# Mutating a minibinder against a Corynebacterium N-acetyltransferase

The target is an N-acetyltransferase from Corynebacterium.

Target sequence: MEQTSSPGTNAAQGDSRLEVSRTESSYLLDVEGQRAGFADFLDRGEVRDFNHTVVFPEFRGRGLSAPLIEGALQDTRRAGLKVRPTCSAVARFIEGNPEYQDLVVQEG

Starting binder sequence: SEELDEEEEEILEEIYEELDYLENKLRRQGLDLNYIFEDSEGGKVSIKFLMKKIRKLIRRKNLKAAIKYFRKFIDYYLEAKEQ

In silico complex, binder last:
Amino acid sequence: MEQTSSPGTNAAQGDSRLEVSRTESSYLLDVEGQRAGFADFLDRGEVRDFNHTVVFPEFRGRGLSAPLIEGALQDTRRAGLKVRPTCSAVARFIEGNPEYQDLVVQEG
Amino acid sequence: SEELDEEEEEILEEIYEELDYLENKLRRQGLDLNYIFEDSEGGKVSIKFLMKKIRKLIRRKNLKAAIKYFRKFIDYYLEAKEQ
């Protein structure tokens, strides 16, 4: 399908998948077009501090924090930023997914 | 008169804890908890009043309504953060 204008995204027709998007201060998870959760962040210099993660109750038990957090970390890497995992959900995700350990800021 | 199982009670507790957390976060960011928004009925409510309503629904074990208003609160929270 070709774009009909110059939109900011190339989202596929129909919301039959997981989508992670970003605002100026949050990553948002949508499941088939319905908001399922978010991860807040605050940028301080070259460090993105992930300080709060929520998955809505209707989406509990589906493991949806993982795709939200992974999408956020991948986007943060593409932005050239380091990560401070202040939120325990993000910290635990990185602990279980060591390929993201290189993003974690080493502050003394 | 809804009877809730243990998992449903945990959902209400989580919503309550989340409201407390986000209230503190909004205050630290200097956002106005008295800001007025218009609900779907044309009524005017503050974010503070909305939080109070959600807490009342939780105390009454009204899971469906608590979730409904919690989602409205989160929509406002996410929008307000971008101000």
């Amino acid at each position: 399908m070709e774009q009909t204008s110059s939109p900011g995204t190339n989202a596929a027709q129909g919301d039959s998948r997981l989508e992670v998007s970003r605002t100026e201060s949050s990553y948002l998870l949508d499941v088939e077009g319905q908001r399922a959760g978010f991860a807040d962040f605050l940028d301080r210099g070259e460090v993105r501090d992930f300080n709060h993660t929520v998955v809505f109750p209707e989406f509990r038990g589906r493991g949806l924090s993982a795709p939200l957090i992974e999408g956020a970390l991948q986007d943060t890497r593409r932005a050239g930023l380091k990560v401070r995992p202040t939120c325990s959900a993000v910290a635990r995700f990185i602990e279980g997914n060591p390929e993201y350990q290189d993003l974690v800021v080493q502050e003394g | 008169s809804e009877e809730l199982d243990e998992e449903e009670e945990e959902i209400l507790e989580e919503i309550y804890e989340e409201l407390d957390y986000l209230e503190n976060k909004l205050r630290r960011q200097g956002l106005d908890l008295n800001y007025i928004f218009e609900d779907s009925e044309g009524g005017k409510v503050s974010i503070k009043f909305l939080m109070k309503k959600i807490r009342k629904l939780i105390r009454r074990k009204n899971l469906k309504a608590a979730i409904k208003y919690f989602r409205k609160f989160i929509d406002y929270y996410l929008e307000a953060k971008e101000q």

No experiment stands behind the structures or binding outcomes described here; all are computed predictions.

## 1. L22M

The starting design was the first template, meaning the best design so far. Its L22, in helix 1, only grazed target H52. The predicted change in binding for L22M was a decrease, so the template stayed.

Methionine rested against H52, while binder E82 lost a hydrogen bond to the backbone of target E24. The longer, more flexible side chain may have been costlier to hold in place, but the contacts gave no clear explanation.

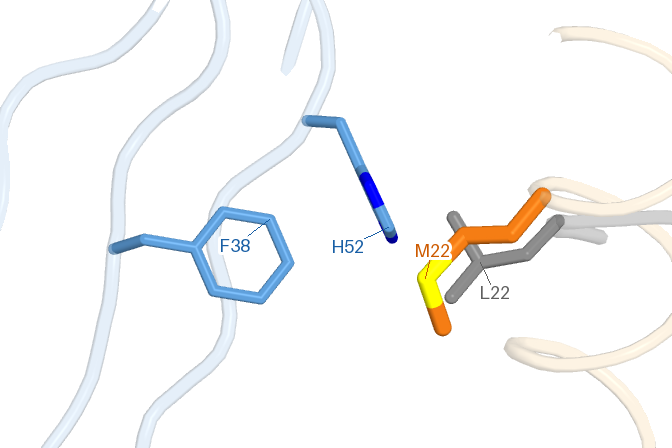
L22M beside target F38 and H52, with the old side chain gray, the new one orange and target residues blue. The close-ups each come from a single predicted structure, whose polar contacts are dashed; the text follows the consensus of the predictions, so the two can differ.

## 2. A65G

Binder A65, in helix 3, had no lasting contact with the target. Relative to the template, A65G made an equivalent binder in the predictions and was not kept.

Glycine also stayed clear of the target, although binder F70 gained contact with target P57. Glycine tends to destabilize helices, but no penalty showed here.

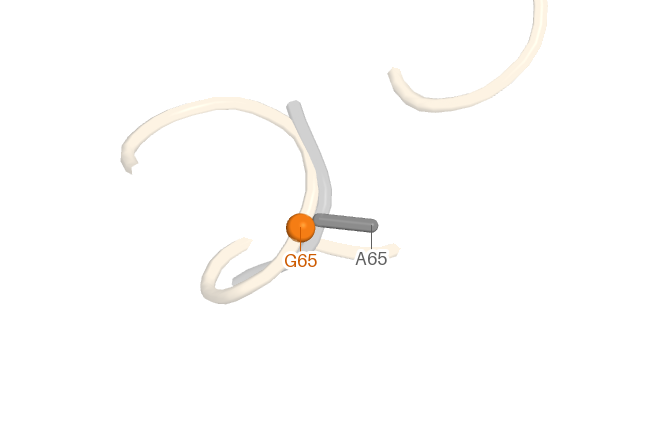
A65G, with no target residue near enough to be drawn.

## 3. E18H

Binder E18, in helix 1, lay against target H52 and hydrogen-bonded to it. E18H seemed to enhance predicted affinity, and this variant became the template.

Histidine preserved both interactions and also reached target V54. Elsewhere, binder L22 settled against H52, F70 met V54, and E10 formed a salt bridge with target R60. Binder E82 lost both its backbone hydrogen bond and its like-charge encounter with target E24. The imidazole ring probably suited this strand surface because it could hydrogen-bond while covering a nonpolar neighbor.

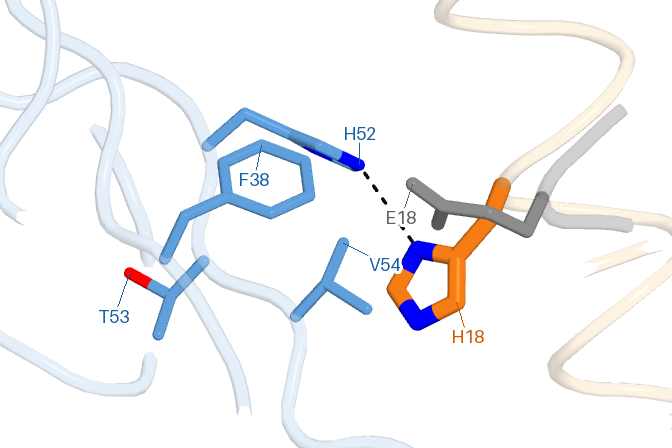
E18H with target F38, H52, T53 and V54.

## 4. L78W

Binder L78, in helix 3, sat against the hydrophobic target residues L28 and F38. With L78W, the binder was predicted to be a much weaker hit than the template, and the mutation was dropped.

Tryptophan retained those partners and added target S26, but the contacts of helix 1 shifted. Binder Y21 moved onto target D40 and hydrogen-bonded there, Y21 and K25 lost their hydrogen bonds to target N51, and L22 left H52. The large indole probably disturbed the seating of both helices.

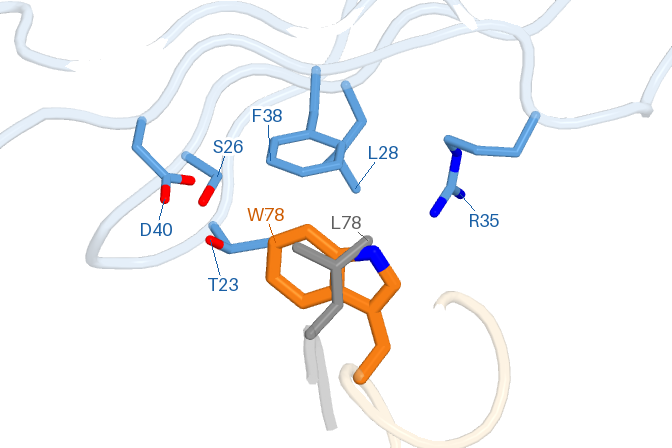
L78W with nearby target residues, including S26, L28 and F38.

## 5. I67V

Binder I67, in helix 3, touched P57 in a target loop. I67V was likely a wash for predicted binding, leaving the template unchanged.

Valine still reached the proline, suggesting that isoleucine's extra carbon contributed little.

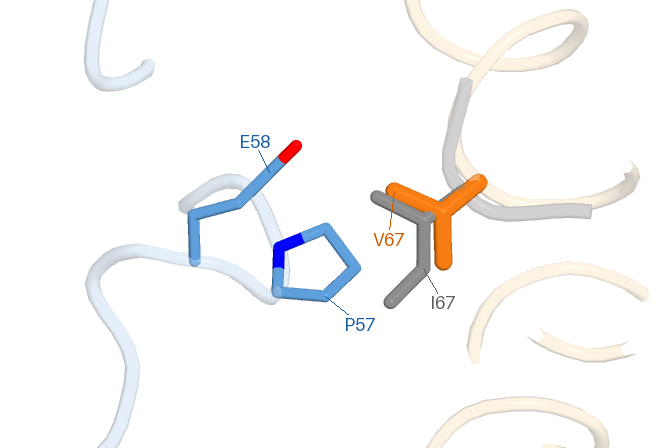
I67V next to target P57 and E58.

## 6. Y77R

Binder Y77, in helix 3, leaned on target F38 and D40 and hydrogen-bonded to D40. The computed change in binding for Y77R was a large decrease, and it was discarded.

The variant could not be placed reliably on the target, so its contacts were unknown. Arginine might in principle pair with aspartate, but it probably could not replace a rigid ring that covered F38 while presenting a hydroxyl to D40.

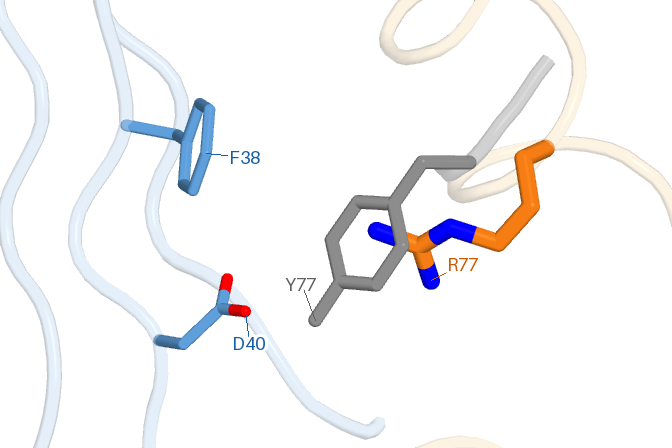
Y77R with target F38 and D40.

## 7. Y21F

Binder Y21, in helix 1, touched target H52 and hydrogen-bonded to the side chain and backbone of target N51. Y21F gave a binder predicted to be equivalent to the template and was not adopted.

Phenylalanine lay against N51 and H52 without those hydrogen bonds. They apparently offered little net benefit, perhaps because water could satisfy the same groups.

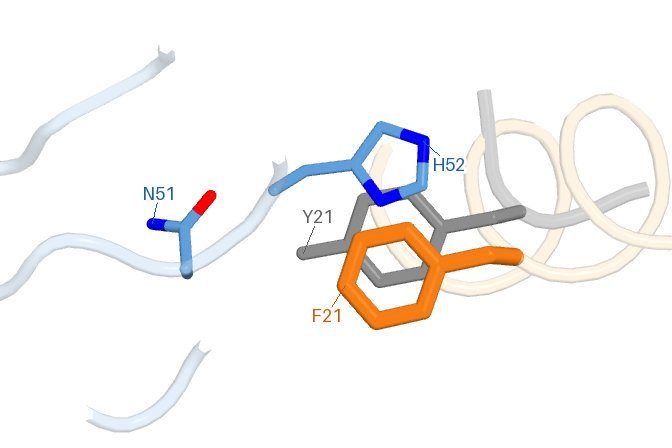
Y21F beside target N51 and H52.

## 8. I74A

Binder I74, in helix 3, contacted the target's aromatic F38 and F56. I74A appeared to strengthen modelled affinity and joined E18H in the template.

Alanine touched only F56, so the contacts alone did not explain the gain. The branched isoleucine may have crowded the rings, and alanine also favors helix formation more strongly.

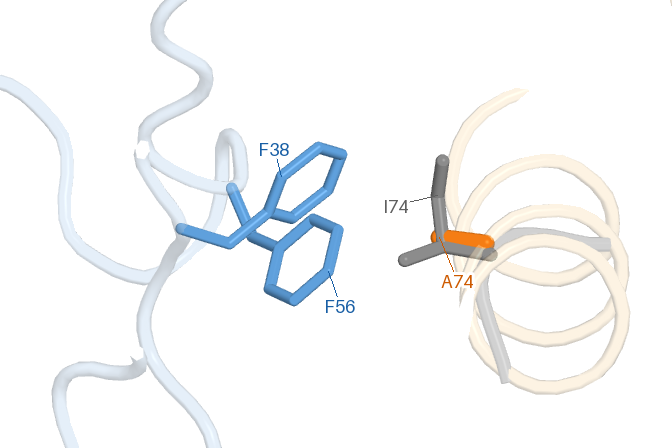
I74A with target F38 and F56.

## 9. E82L

Binder E82, near the end of helix 3, rested against T23 in a target loop. The E82L binder was a weaker predicted hit than the template and was set aside.

Leucine touched T23 too, leaving no obvious cause in the contacts. A hydrophobic side chain may have been poorly suited to this polar loop.

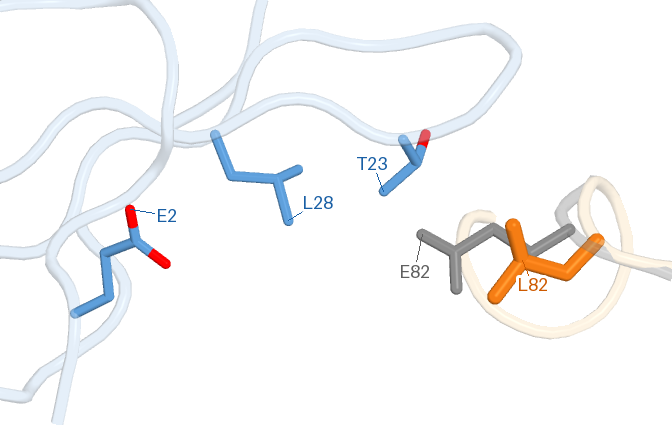
E82L with target E2, T23 and L28.

## 10. Y21V

In the current template, binder Y21 contacted target H52 and hydrogen-bonded to the backbone of N51. Y21V was likely an improvement in predicted binding and was carried forward with E18H and I74A.

Valine kept only the H52 contact, but binder L22 now reached target F38, K25 lay against D40, and K81 met S25. Since phenylalanine had made no difference in an earlier template, the benefit probably came from removing the bulky ring and letting neighboring residues settle closer.

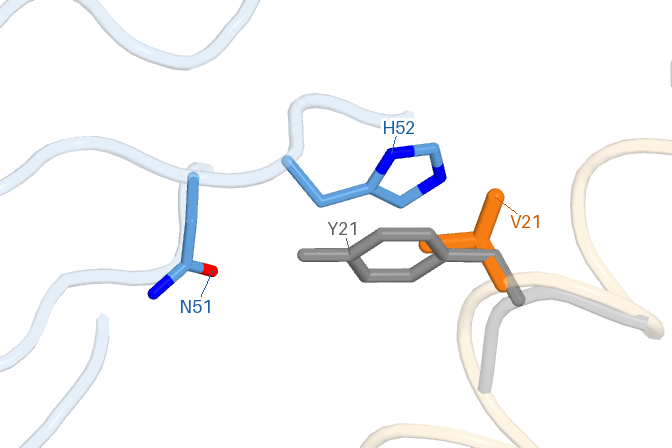
Y21V beside target N51 and H52.

## 11. E7D

Binder E7, early in helix 1, made no persistent target contact. Predicted binding showed essentially no change with E7D, and the template stood.

Aspartate brushed target R60, while binder E82 came near the like-charged target E24. Shortening an acid at the rim of the interface apparently mattered little.

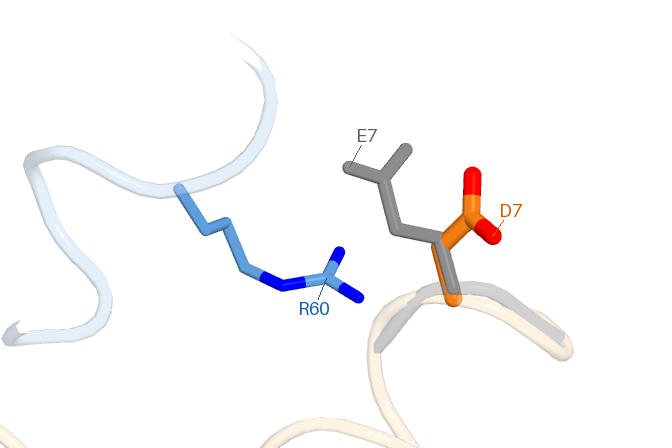
E7D near target R60.

## 12. I67T

Binder I67 now touched both P57 and E58 of the target. Relative to the template, I67T produced an equally good binder in the models and was not retained.

Threonine kept only the P57 contact. As with valine, a smaller branched side chain seemed sufficient, even with a polar hydroxyl.

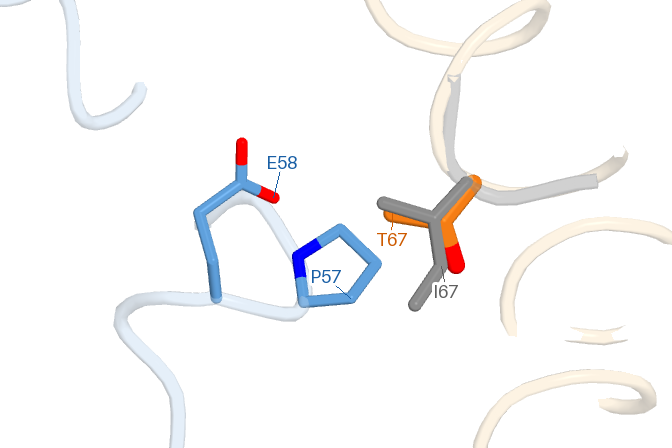
I67T next to target P57 and E58.

## 13. R71P

Binder R71, in helix 3, lay against target F56, hydrogen-bonded to the backbone of R35 and formed a salt bridge with E58. R71P seemed to leave computed affinity intact and did not enter the template.

Proline preserved only the F56 contact. Binder D75 gained a salt bridge with target R35, which may have compensated, while K81 no longer rested against target S25. Proline usually disrupts helices, so this tolerance deserved caution.

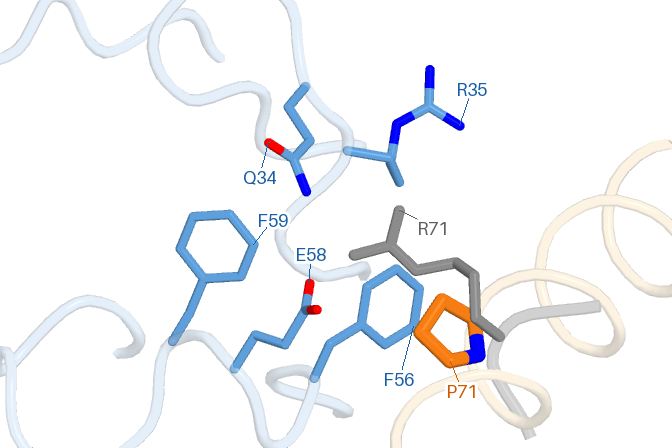
R71P among target residues including R35, F56 and E58.

## 14. E10D

Binder E10, in helix 1, made only marginal contact with target R60 in this template. The E10D binder was predicted to be a comparable hit and was passed over.

Aspartate's contact with R60 was equally faint, suggesting that neither acid held it firmly.

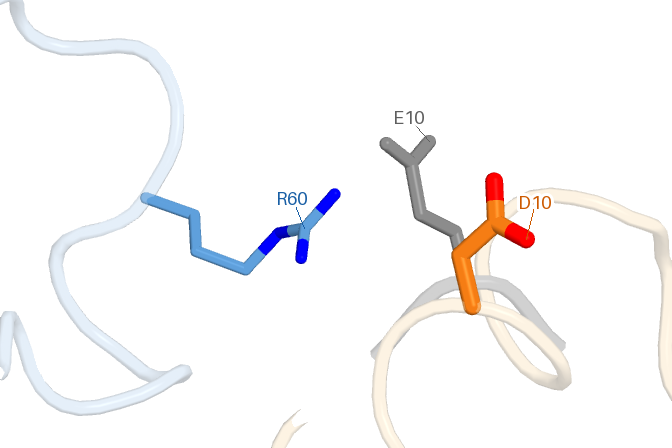
E10D near target R60.

## 15. E10Y

E10Y replaced the same binder glutamate, which skimmed target R60, with an aromatic residue. It was likely a wash for modelled affinity, so E10 remained.

Tyrosine lay against R60. Aromatic rings can interact favorably with arginine, but with aspartate also neutral in effect, this peripheral position seemed to have little influence.

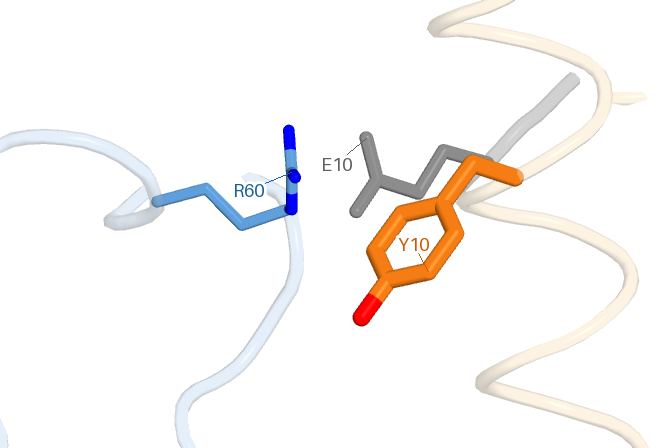
E10Y near target R60.

## 16. E82N

Binder E82 now touched target T23 and hydrogen-bonded to T23, S25 and the backbone of E24. The predicted effect of E82N on binding was negligible, and the template was retained.

Asparagine only brushed T23 and E24, so those hydrogen bonds appeared dispensable. Given the loss with leucine, polarity may have mattered more here than any particular bond.

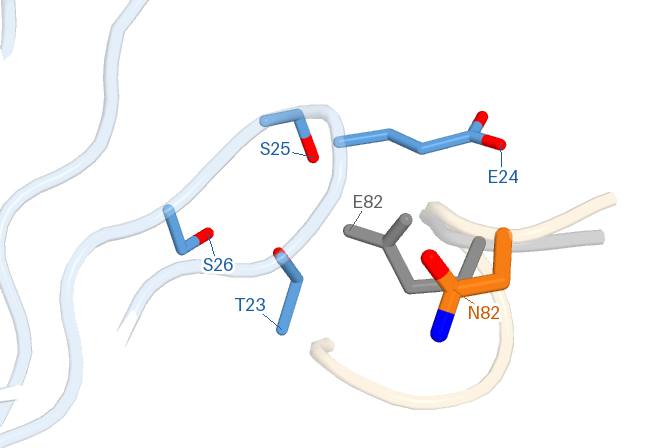
E82N beside target T23, E24, S25 and S26.

## What this target wants from a binder

The best design carried E18H, Y21V and I74A. It was predicted to bind far better than the start, with a confidently modelled interface.

Final binder sequence: SEELDEEEEEILEEIYEHLDVLENKLRRQGLDLNYIFEDSEGGKVSIKFLMKKIRKLIRRKNLKAAIKYFRKFADYYLEAKEQ

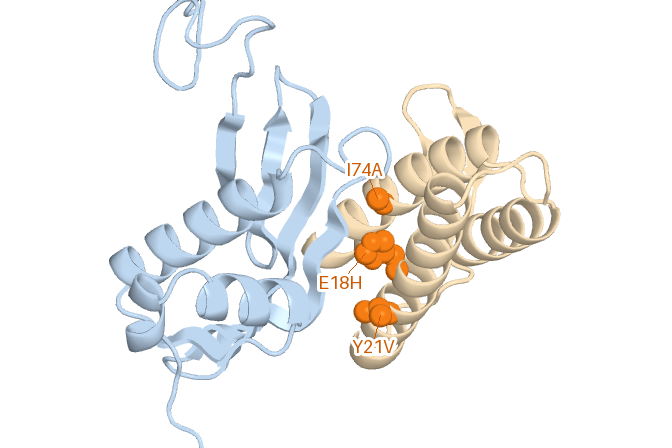
The final complex, with the target pale blue, the binder pale orange and side chains that differ from the start as orange spheres.

The predictions favor closely fitting side chains across target L28, F38, H52, V54 and F56. In binder helix 1, they favor histidine at 18 to bond with H52 and cover V54, compact valine at 21, and leucine over methionine at 22. In helix 3, they favor small alanine at 74 beside F56, tyrosine at 77 bridging F38 and D40, and leucine at 78 against L28 and F38.

Other modelled contacts were never tested by mutation. Binder I11 and I15 covered target P57, F70 covered V54 and F56, K25 and K81 paired with D40, and E14 paired with R60. Binder positions 7, 10, 65, 67 and 71 tolerated the substitutions tried, while position 82 appeared to prefer a polar residue.

Above all, the predictions argue against arginine at binder position 77 and tryptophan at 78, and less strongly against leucine at 82. Additional contacts did not reliably improve predicted binding, whereas trimming bulk at 21 and 74 did.